Designing a minibinder against a UTRA domain

The target was a UTRA domain-containing protein from Gammaproteobacteria.

Target sequence: FGATKTWEHLGEVQSEVVRFAVRFPSDKEQSALLIDADAPVYDFVRLRLLNGEPVSLDLTVMPVGLVPGLTKSHLEG

Starting binder: EEYYIAAIKQINNGFGVLQITVFFFRGFSKENRKKIMKLLEKARDRFDNGDDEEALEELRKEIKKLIGGDPDLDKIFIRFFLII

Predicted complex (target, then binder):
């Protein structure tokens, strides 16, 4: 297993965003991400493809302040 | 063949992310995509209850049931990502 590099060495990796939302964080997310209740998060799901074949679904929660102005197109490709 | 694995990753550096990943290589369909998305959301909710290991194991079991088990699909890998 060796993380992300294992699957990148197997071929061409692509991503498709299948859900994208902005919301406020849960209490656990606040403590885990070191953010306040009024600091919004992106909440998105990406389909990862290897040589055109779906290989994973990733659900990600990420502070908006980390990457302001993030859009679906930034996450695809 | 590739593994089906599920991972919960948490980055605690003030600018980290929280991510749950399900890996698979057989039986994936558009219908299963919607079901797996629901299972990911359920696992996220269990993370909020502070039981990451149980949430991951239940997710793995549900995915295995959905796509038809293979002995190699029982392997679980935990991965950590950093956003640069």
């Amino acid at each position: 297993f060796g993380a992300t590099k294992t699957w990148e060495h197997l071929g061409e990796v692509q991503s498709e965003v299948v859900r994208f939302a902005v919301r406020f964080p849960s209490d656990k997310e606040q403590s885990a991400l070191l953010i306040d209740a009024d600091a919004p998060v992106y909440d998105f799901v990406r389909l990862r493809l290897l040589n055109g074949e779906p290989v994973s679904l990733d659900l990600t929660v990420m502070p908006v302040g980390l990457v302001p102005g993030l859009t679906k197109s930034h996450l695809e490709g | 063949e590739e593994y089906y694995i599920a991972a919960i990753k948490q980055i605690n550096n003030g600018f980290g992310v929280l991510q749950i990943t399900v890996f698979f290589f057989r039986g994936f369909s558009k219908e299963n995509r919607k079901k797996i998305m629901k299972l990911l959301e359920k696992a996220r909710d269990r993370f909020d209850n502070g039981d990451d290991e149980e949430a991951l194991e239940e997710l793995r079991k549900e995915i295995k049931k959905l796509i038809g088990g293979d002995p190699d699909l029982d392997k679980i890998f935990i991965r950590f990502f950093l956003i640069i």

Effects on binding were predicted by assessing computer-generated structures of the interface, so neither structures nor outcomes were measured.

The first trial, F28→L, likely left the binder neither tighter nor looser than the parent, meaning the best design so far. In a binder loop, F28 had rested against target L47, P54 and L57, whereas the smaller leucine only grazed P54. The aromatic ring appeared dispensable, but the mutation was not kept.

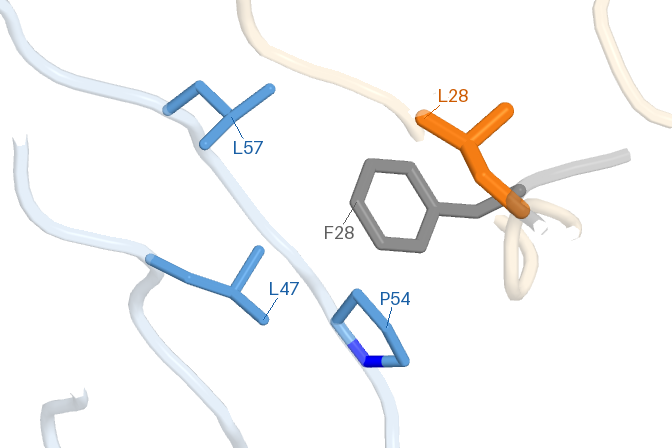
F28→L beside target L47, P54 and L57, with the old side chain gray, the new one orange and target residues blue. Dashes in these pictures mark polar contacts in a single prediction; only those that persist from model to model count as bonds in the text.

Relative to the parent, E41→K made for a poorer predicted binder. E41, on the binder's first helix, had formed a salt bridge with target R19, and the variant could not be placed reliably on the target. Lysine probably turned that attraction into repulsion between positive charges. The glutamate stayed.

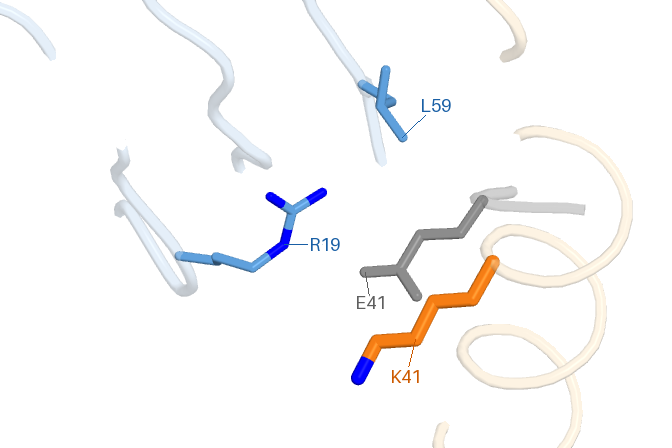
E41→K laid onto the parent's pose, near target R19 and L59.

Predicted binding after F28→I was better than the parent's. Like leucine, isoleucine gave up the ring's packing and just brushed target P54, so its own contacts did not explain the gain. Next door, binder G27 acquired a backbone hydrogen bond to target E53, hinting that the branched side chain reshaped the loop, although binder Q19 and D52 lost polar contacts. This design became the parent.

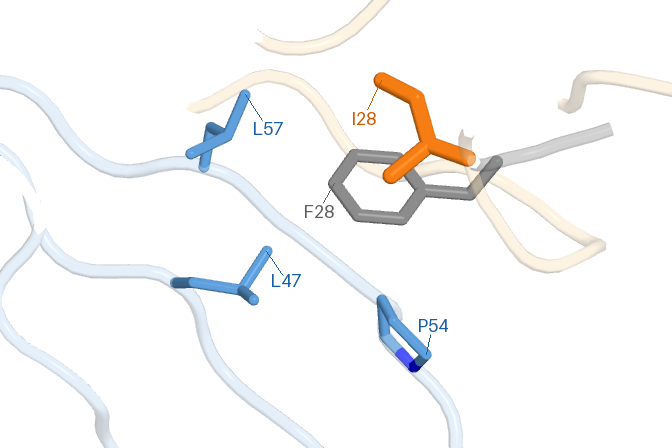
F28→I with target L47, P54 and L57.

The next trial combined F15→P, L18→F and I20→L, and predicted affinity was compromised. On the binder's first strand, L18 had nestled against the target helix carrying E29, A32 and L33. Phenylalanine packed on target V61 instead, perhaps being too bulky for that niche. L20 preserved the backbone hydrogen bond to target L59, and the loop proline made only glancing contacts. No single mutation could be blamed, and all were dropped.

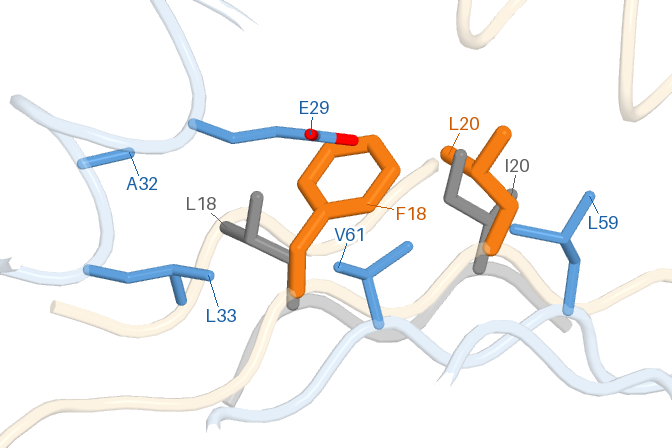
L18→F and I20→L among target E29, A32, L33, L59 and V61.

As a result of N13→A, R26→Y and I36→A, computed affinity decreased. Binder I36, on the first helix, had covered target L57, which the short alanine hardly reached. Of the loop positions, 13 had no lasting contact either way, and 26 lost its faint touch on target E53 and P54. The G27 hydrogen bond also vanished. Thinner hydrophobic packing was a plausible cause, and the parent stood.

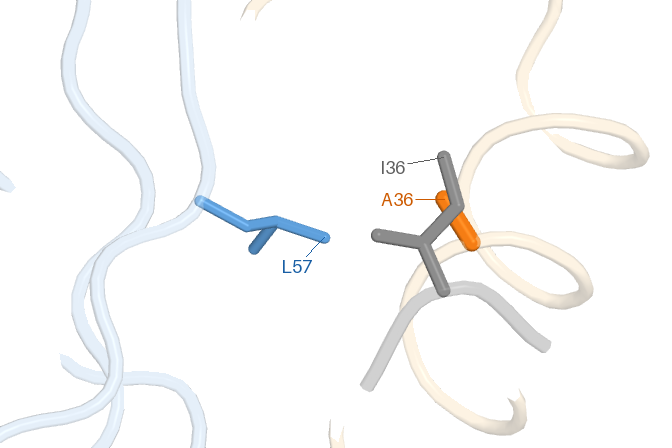
I36→A opposite target L57.

For predicted binding, F23→N, E41→P and I84→Y were harmful, leaving no dependable model of the complex. Asparagine replaced a strand residue that had packed against target W7 and S56. Proline removed the acid paired with target R19 and may also have distorted the binder's helix. Terminal I84 had made no regular contact. The set was discarded.

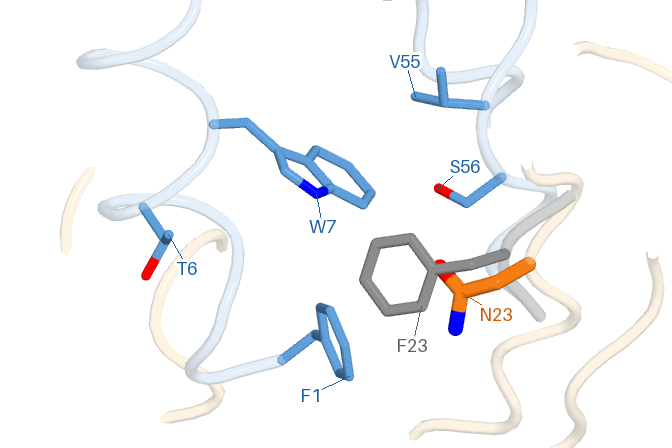
F23→N near target W7, V55 and S56.

Together, F23→W, I36→M and L40→V likely made a far looser binder than the parent, and no trustworthy pose emerged. Tryptophan may have crowded target W7, while the helix mutations altered the side chains covering target L57 and L59. Valine is both shorter than leucine and less comfortable in a helix. These possibilities could not be separated, and none of the mutations survived.

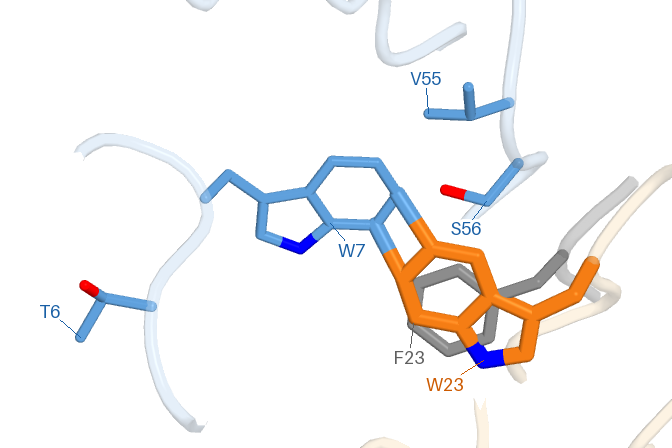
F23→W near target W7, V55 and S56.

With I11→M, F24→L and M37→L, the design was a poorer predicted binder than the parent. On the strand, L24 retained the backbone hydrogen bond to target V55 but no longer reached P54. On the helix, L37 traded target V18 for L59, while binder I36 and L40 both slipped off target L57. Loop position 11 stayed clear of the interface. Looser packing around target L57 may have been the cost, and the parent was retained.

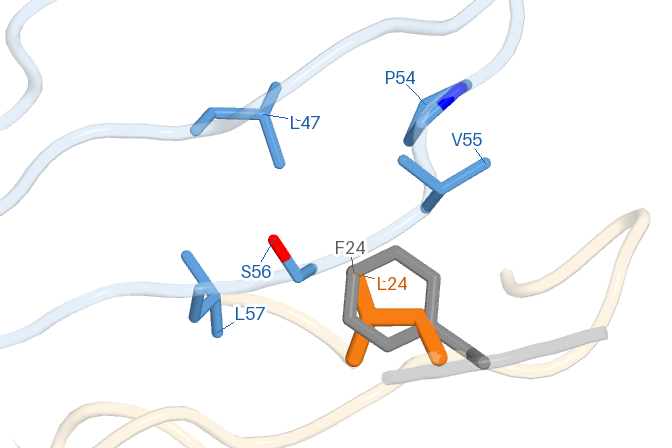
F24→L beside target L47, P54, V55, S56 and L57.

Modelled binding after E2→P was on par with the parent's. Neither residue at this position near the binder's N-terminus engaged the target. Binder R33 picked up a contact with target P54, and binder D52 regained its salt bridge to target K28, without evident benefit. The mutation was set aside.

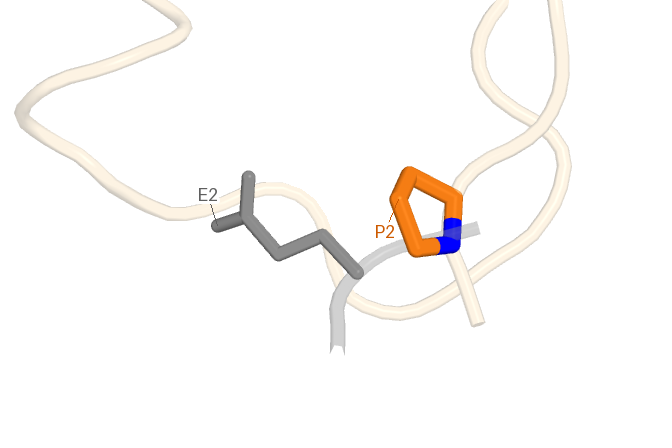
E2→P, with no target residue close enough to draw.

Predicted affinity was badly compromised by Q19→D, R33→T and D45→E, with no credible bound arrangement. Binder Q19 had hydrogen-bonded to target T60, and aspartate put a negative charge near target D58, where repulsion was plausible. On the helix, threonine removed the long side chain that had lain across target L47 and L57. D45 had had no consistent partner. All three were rejected.

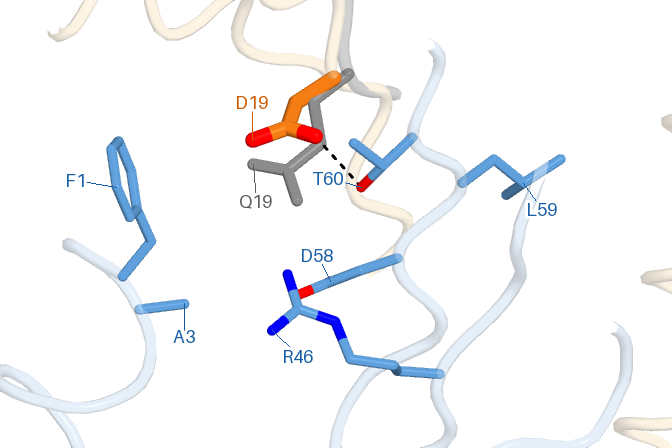
Q19→D near target R46, D58, L59 and T60.

After L18→M, F23→P and R44→E, computed affinity held about level, although the binder shifted on the target. On the helix, E44 formed salt bridges with target R19 and R23, which the arginine had faced unfavorably, but now sat near the acidic target residues E29 and D43. M18 left the target helix for V61, and P23 lost the packing on target W7. Gains and losses may have cancelled, and the parent was unchanged.

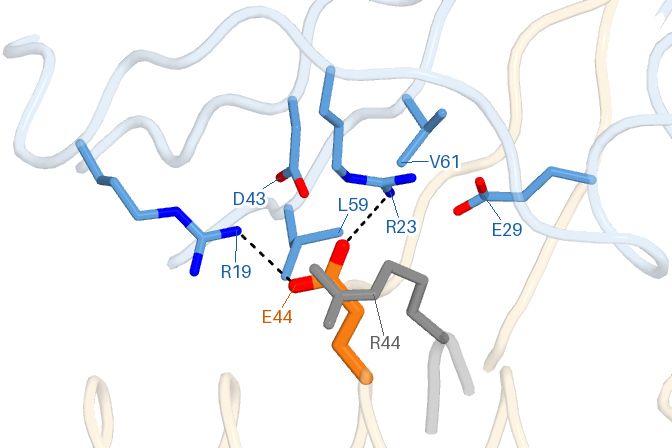
R44→E amid target R19, R23, E29, D43 and L59.

The pair L18→N and Q19→L was very harmful to predicted binding and gave no reliable pose. It reversed the polarity of neighboring strand positions. A polar amide replaced the leucine that had packed against target A32 and L33, and a hydrocarbon replaced the amide bonded to target T60. Either mismatch could have been responsible, and neither mutation was kept.

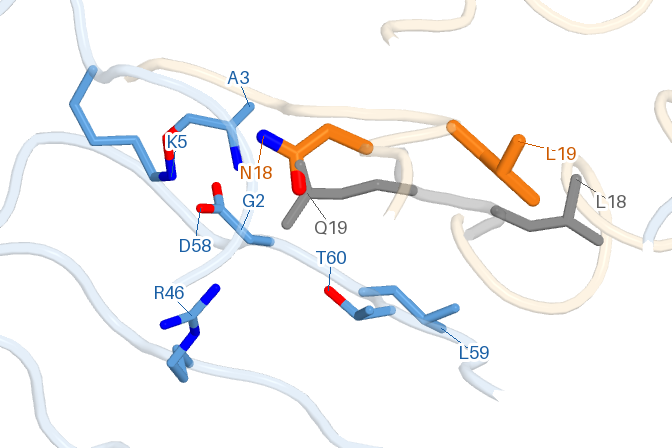
L18→N and Q19→L laid onto the parent's pose, near target R46, D58, L59 and T60.

The combination of V17→F, I28→V and F80→L likely loosened binding relative to the parent. At the start of the binder's strand, F17 reached target F1 and T60 as well as M62. However, V28 lost touch with target P54, and binder L40 and R44 lost packing on target L57 and L59, respectively. Position 80, on the second strand, remained outside the interface. The ring's wider reach apparently did not compensate, so the set was dropped.

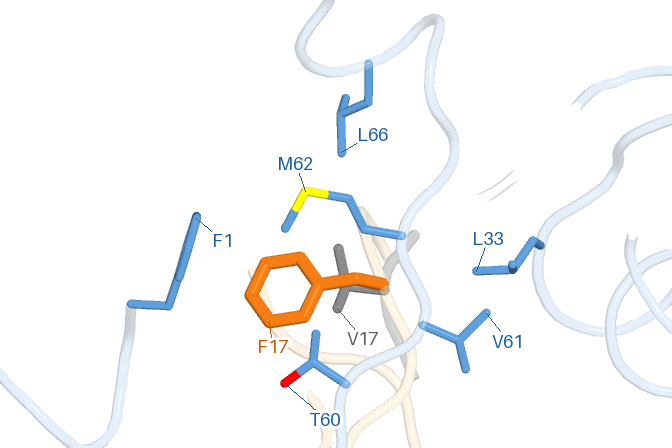
V17→F with target F1, T60 and M62.

Relative to the parent, L18→V, F24→Y and L82→M gave a much poorer predicted binder, whose placement was uncertain. Valine shortened the side chain facing the target helix. Tyrosine added a hydroxyl to the ring lying along target P54 through L57, a largely nonpolar spot where it may have lacked room or a partner. L82, on the second strand, had made no sustained contact. Nothing was carried forward.

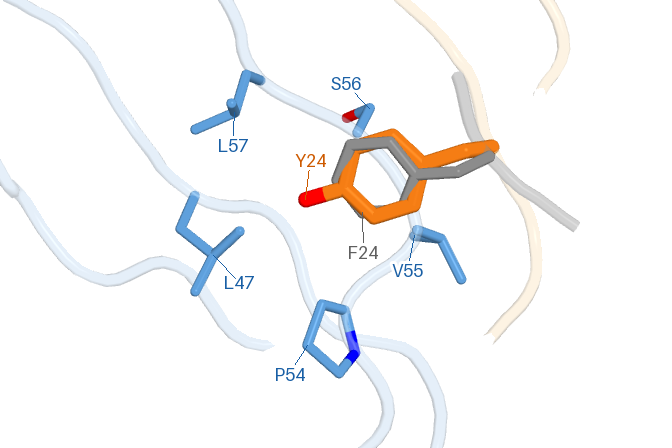
F24→Y beside target L47, P54, V55, S56 and L57.

Predicted binding after E2→P, R33→E and K75→Y was better than the parent's. E33 still packed on target L47 and L57, suggesting that this helix position used its carbon stem rather than its positive charge. Nearby, binder K30 gained a salt bridge to target E16, and binder Q19 packed on target D58 again. Loop positions 2 and 75 stayed off the target. E2→P alone had been neutral, but the credit could not be divided further. All three entered the new parent.

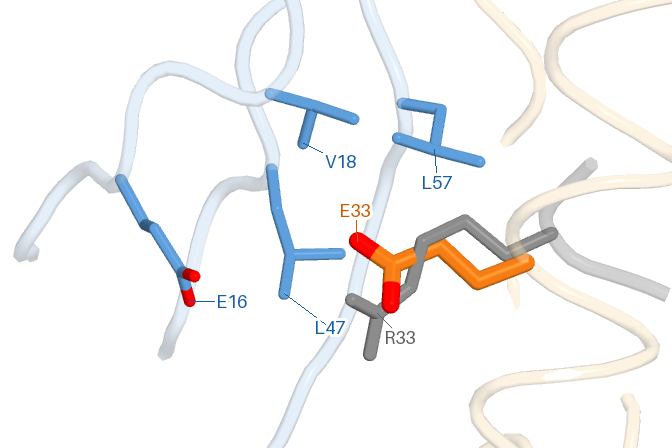
R33→E near target E16, V18, L47 and L57.

With F15→P, L18→F and F47→I, predicted affinity was severely compromised and no pose could be trusted. The first two had already appeared in a weaker design, and they replaced residues that packed on target L66 and on the helix around target A32. F47→I additionally removed a ring, late in the binder's first helix, that had leaned on target K28. Disturbing these contacts together may have been too much, and the parent stood.

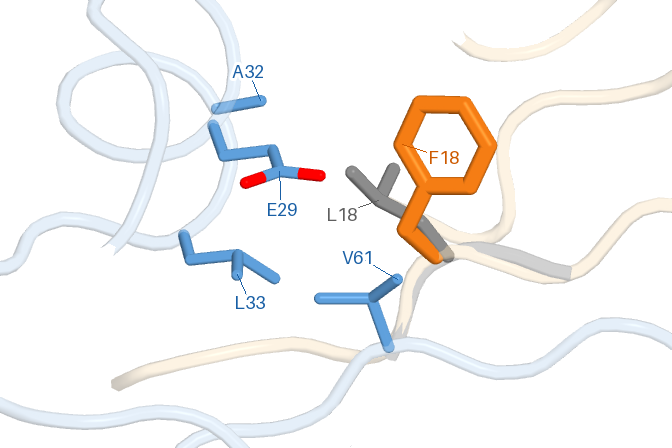
L18→F against target E29, A32, L33 and V61.

As a result of Q19→M and L40→I, computed affinity fell sharply, again without a convincing complex. Methionine could not replace the glutamine's hydrogen bond to target T60. Isoleucine branches closer to the backbone than leucine, which may have spoiled the helix's fit over target L57 and L59. Both mutations were discarded.

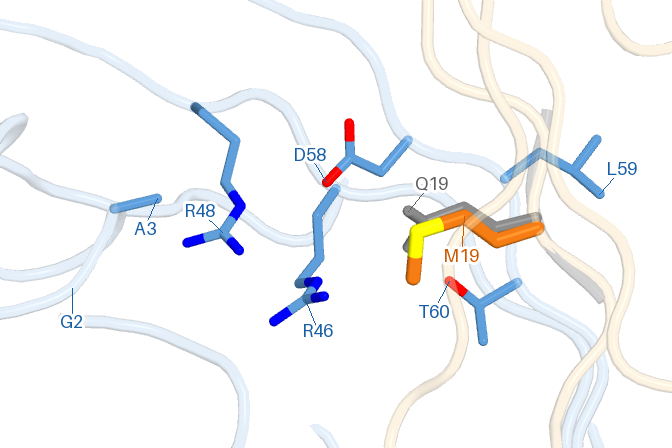
Q19→M near target R46, D58, L59 and T60.

For predicted binding, F23→M and R44→K were beneficial. M23 maintained the packing on target W7 and S56, so a ring did not seem essential there. K44 still lay on target L59 but switched its salt bridge from target D43 to E29. It remained near target R23 while escaping R19, which may have eased repulsion. Binder L18 lost some packing on the target helix, and the K30 salt bridge disappeared. The mutations were adopted together, their separate effects unknown.

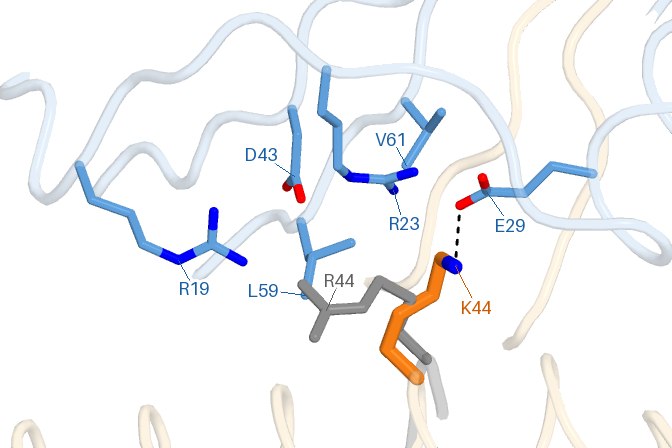
R44→K amid target R19, R23, E29, D43 and L59.

Adding I20→L, G27→P and M37→I likely made the binder tighter than the parent. I37 kept target V18 and exchanged V45 for L57, joining binder I36 and L40 over that leucine. L20 held the backbone hydrogen bond to target L59, and binder L18 settled back against target E29, A32 and L33. P27 made no lasting contact but may have stiffened its loop. All three were kept, with none tested alone.

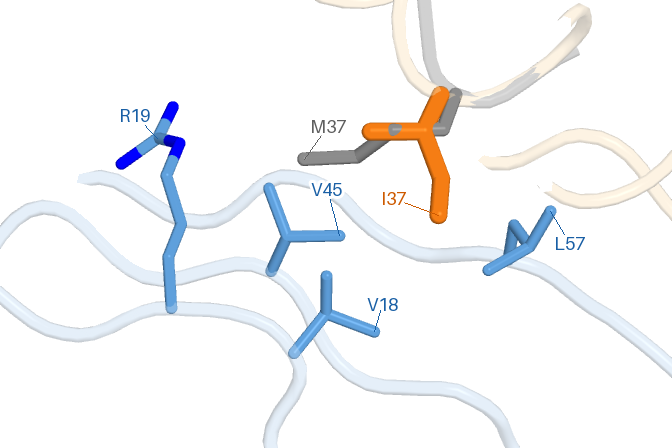
M37→I with target V18, R19, V45 and L57.

That design was the best overall and was predicted to bind far better than the start. It carried E2→P, I20→L, F23→M, G27→P, F28→I, R33→E, M37→I, R44→K and K75→Y.

Final binder: EPYYIAAIKQINNGFGVLQLTVMFFRPISKENEKKIIKLLEKAKDRFDNGDDEEALEELRKEIKKLIGGDPDLDYIFIRFFLII

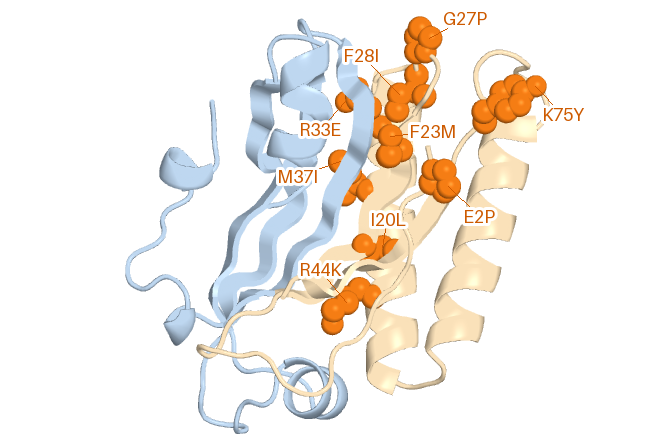
The final complex, with the target pale blue, the binder pale orange and side chains that differ from the start as orange spheres.

The predictions favor a binder that lays a strand alongside target V55 through V61, with backbone hydrogen bonds from binder positions 18, 20, 22 and 24. On that strand they favor leucine at 18 against the target helix, glutamine at 19 for target T60, a flexible hydrophobic side chain at 23 against target W7, and phenylalanine at 24. The accompanying helix does best with aliphatic residues at 36, 37 and 40 covering target V18, L57 and L59, a long stem at 33 over target L47, and phenylalanine at 47 beside target K28. Among charges, the predictions favor glutamate at 41 for target R19 and lysine at 44 for target E29. In the loop, isoleucine is preferred at 28, though its contacts do not say why.

The clearest thing to avoid is a positive charge at binder position 41. Designs also fared worse in the predictions when they lost the amide at 19, shrank 36, put a beta-branched residue at 40, or replaced 18 with an aromatic or shorter residue. Those warnings come from combined mutations and are correspondingly less certain.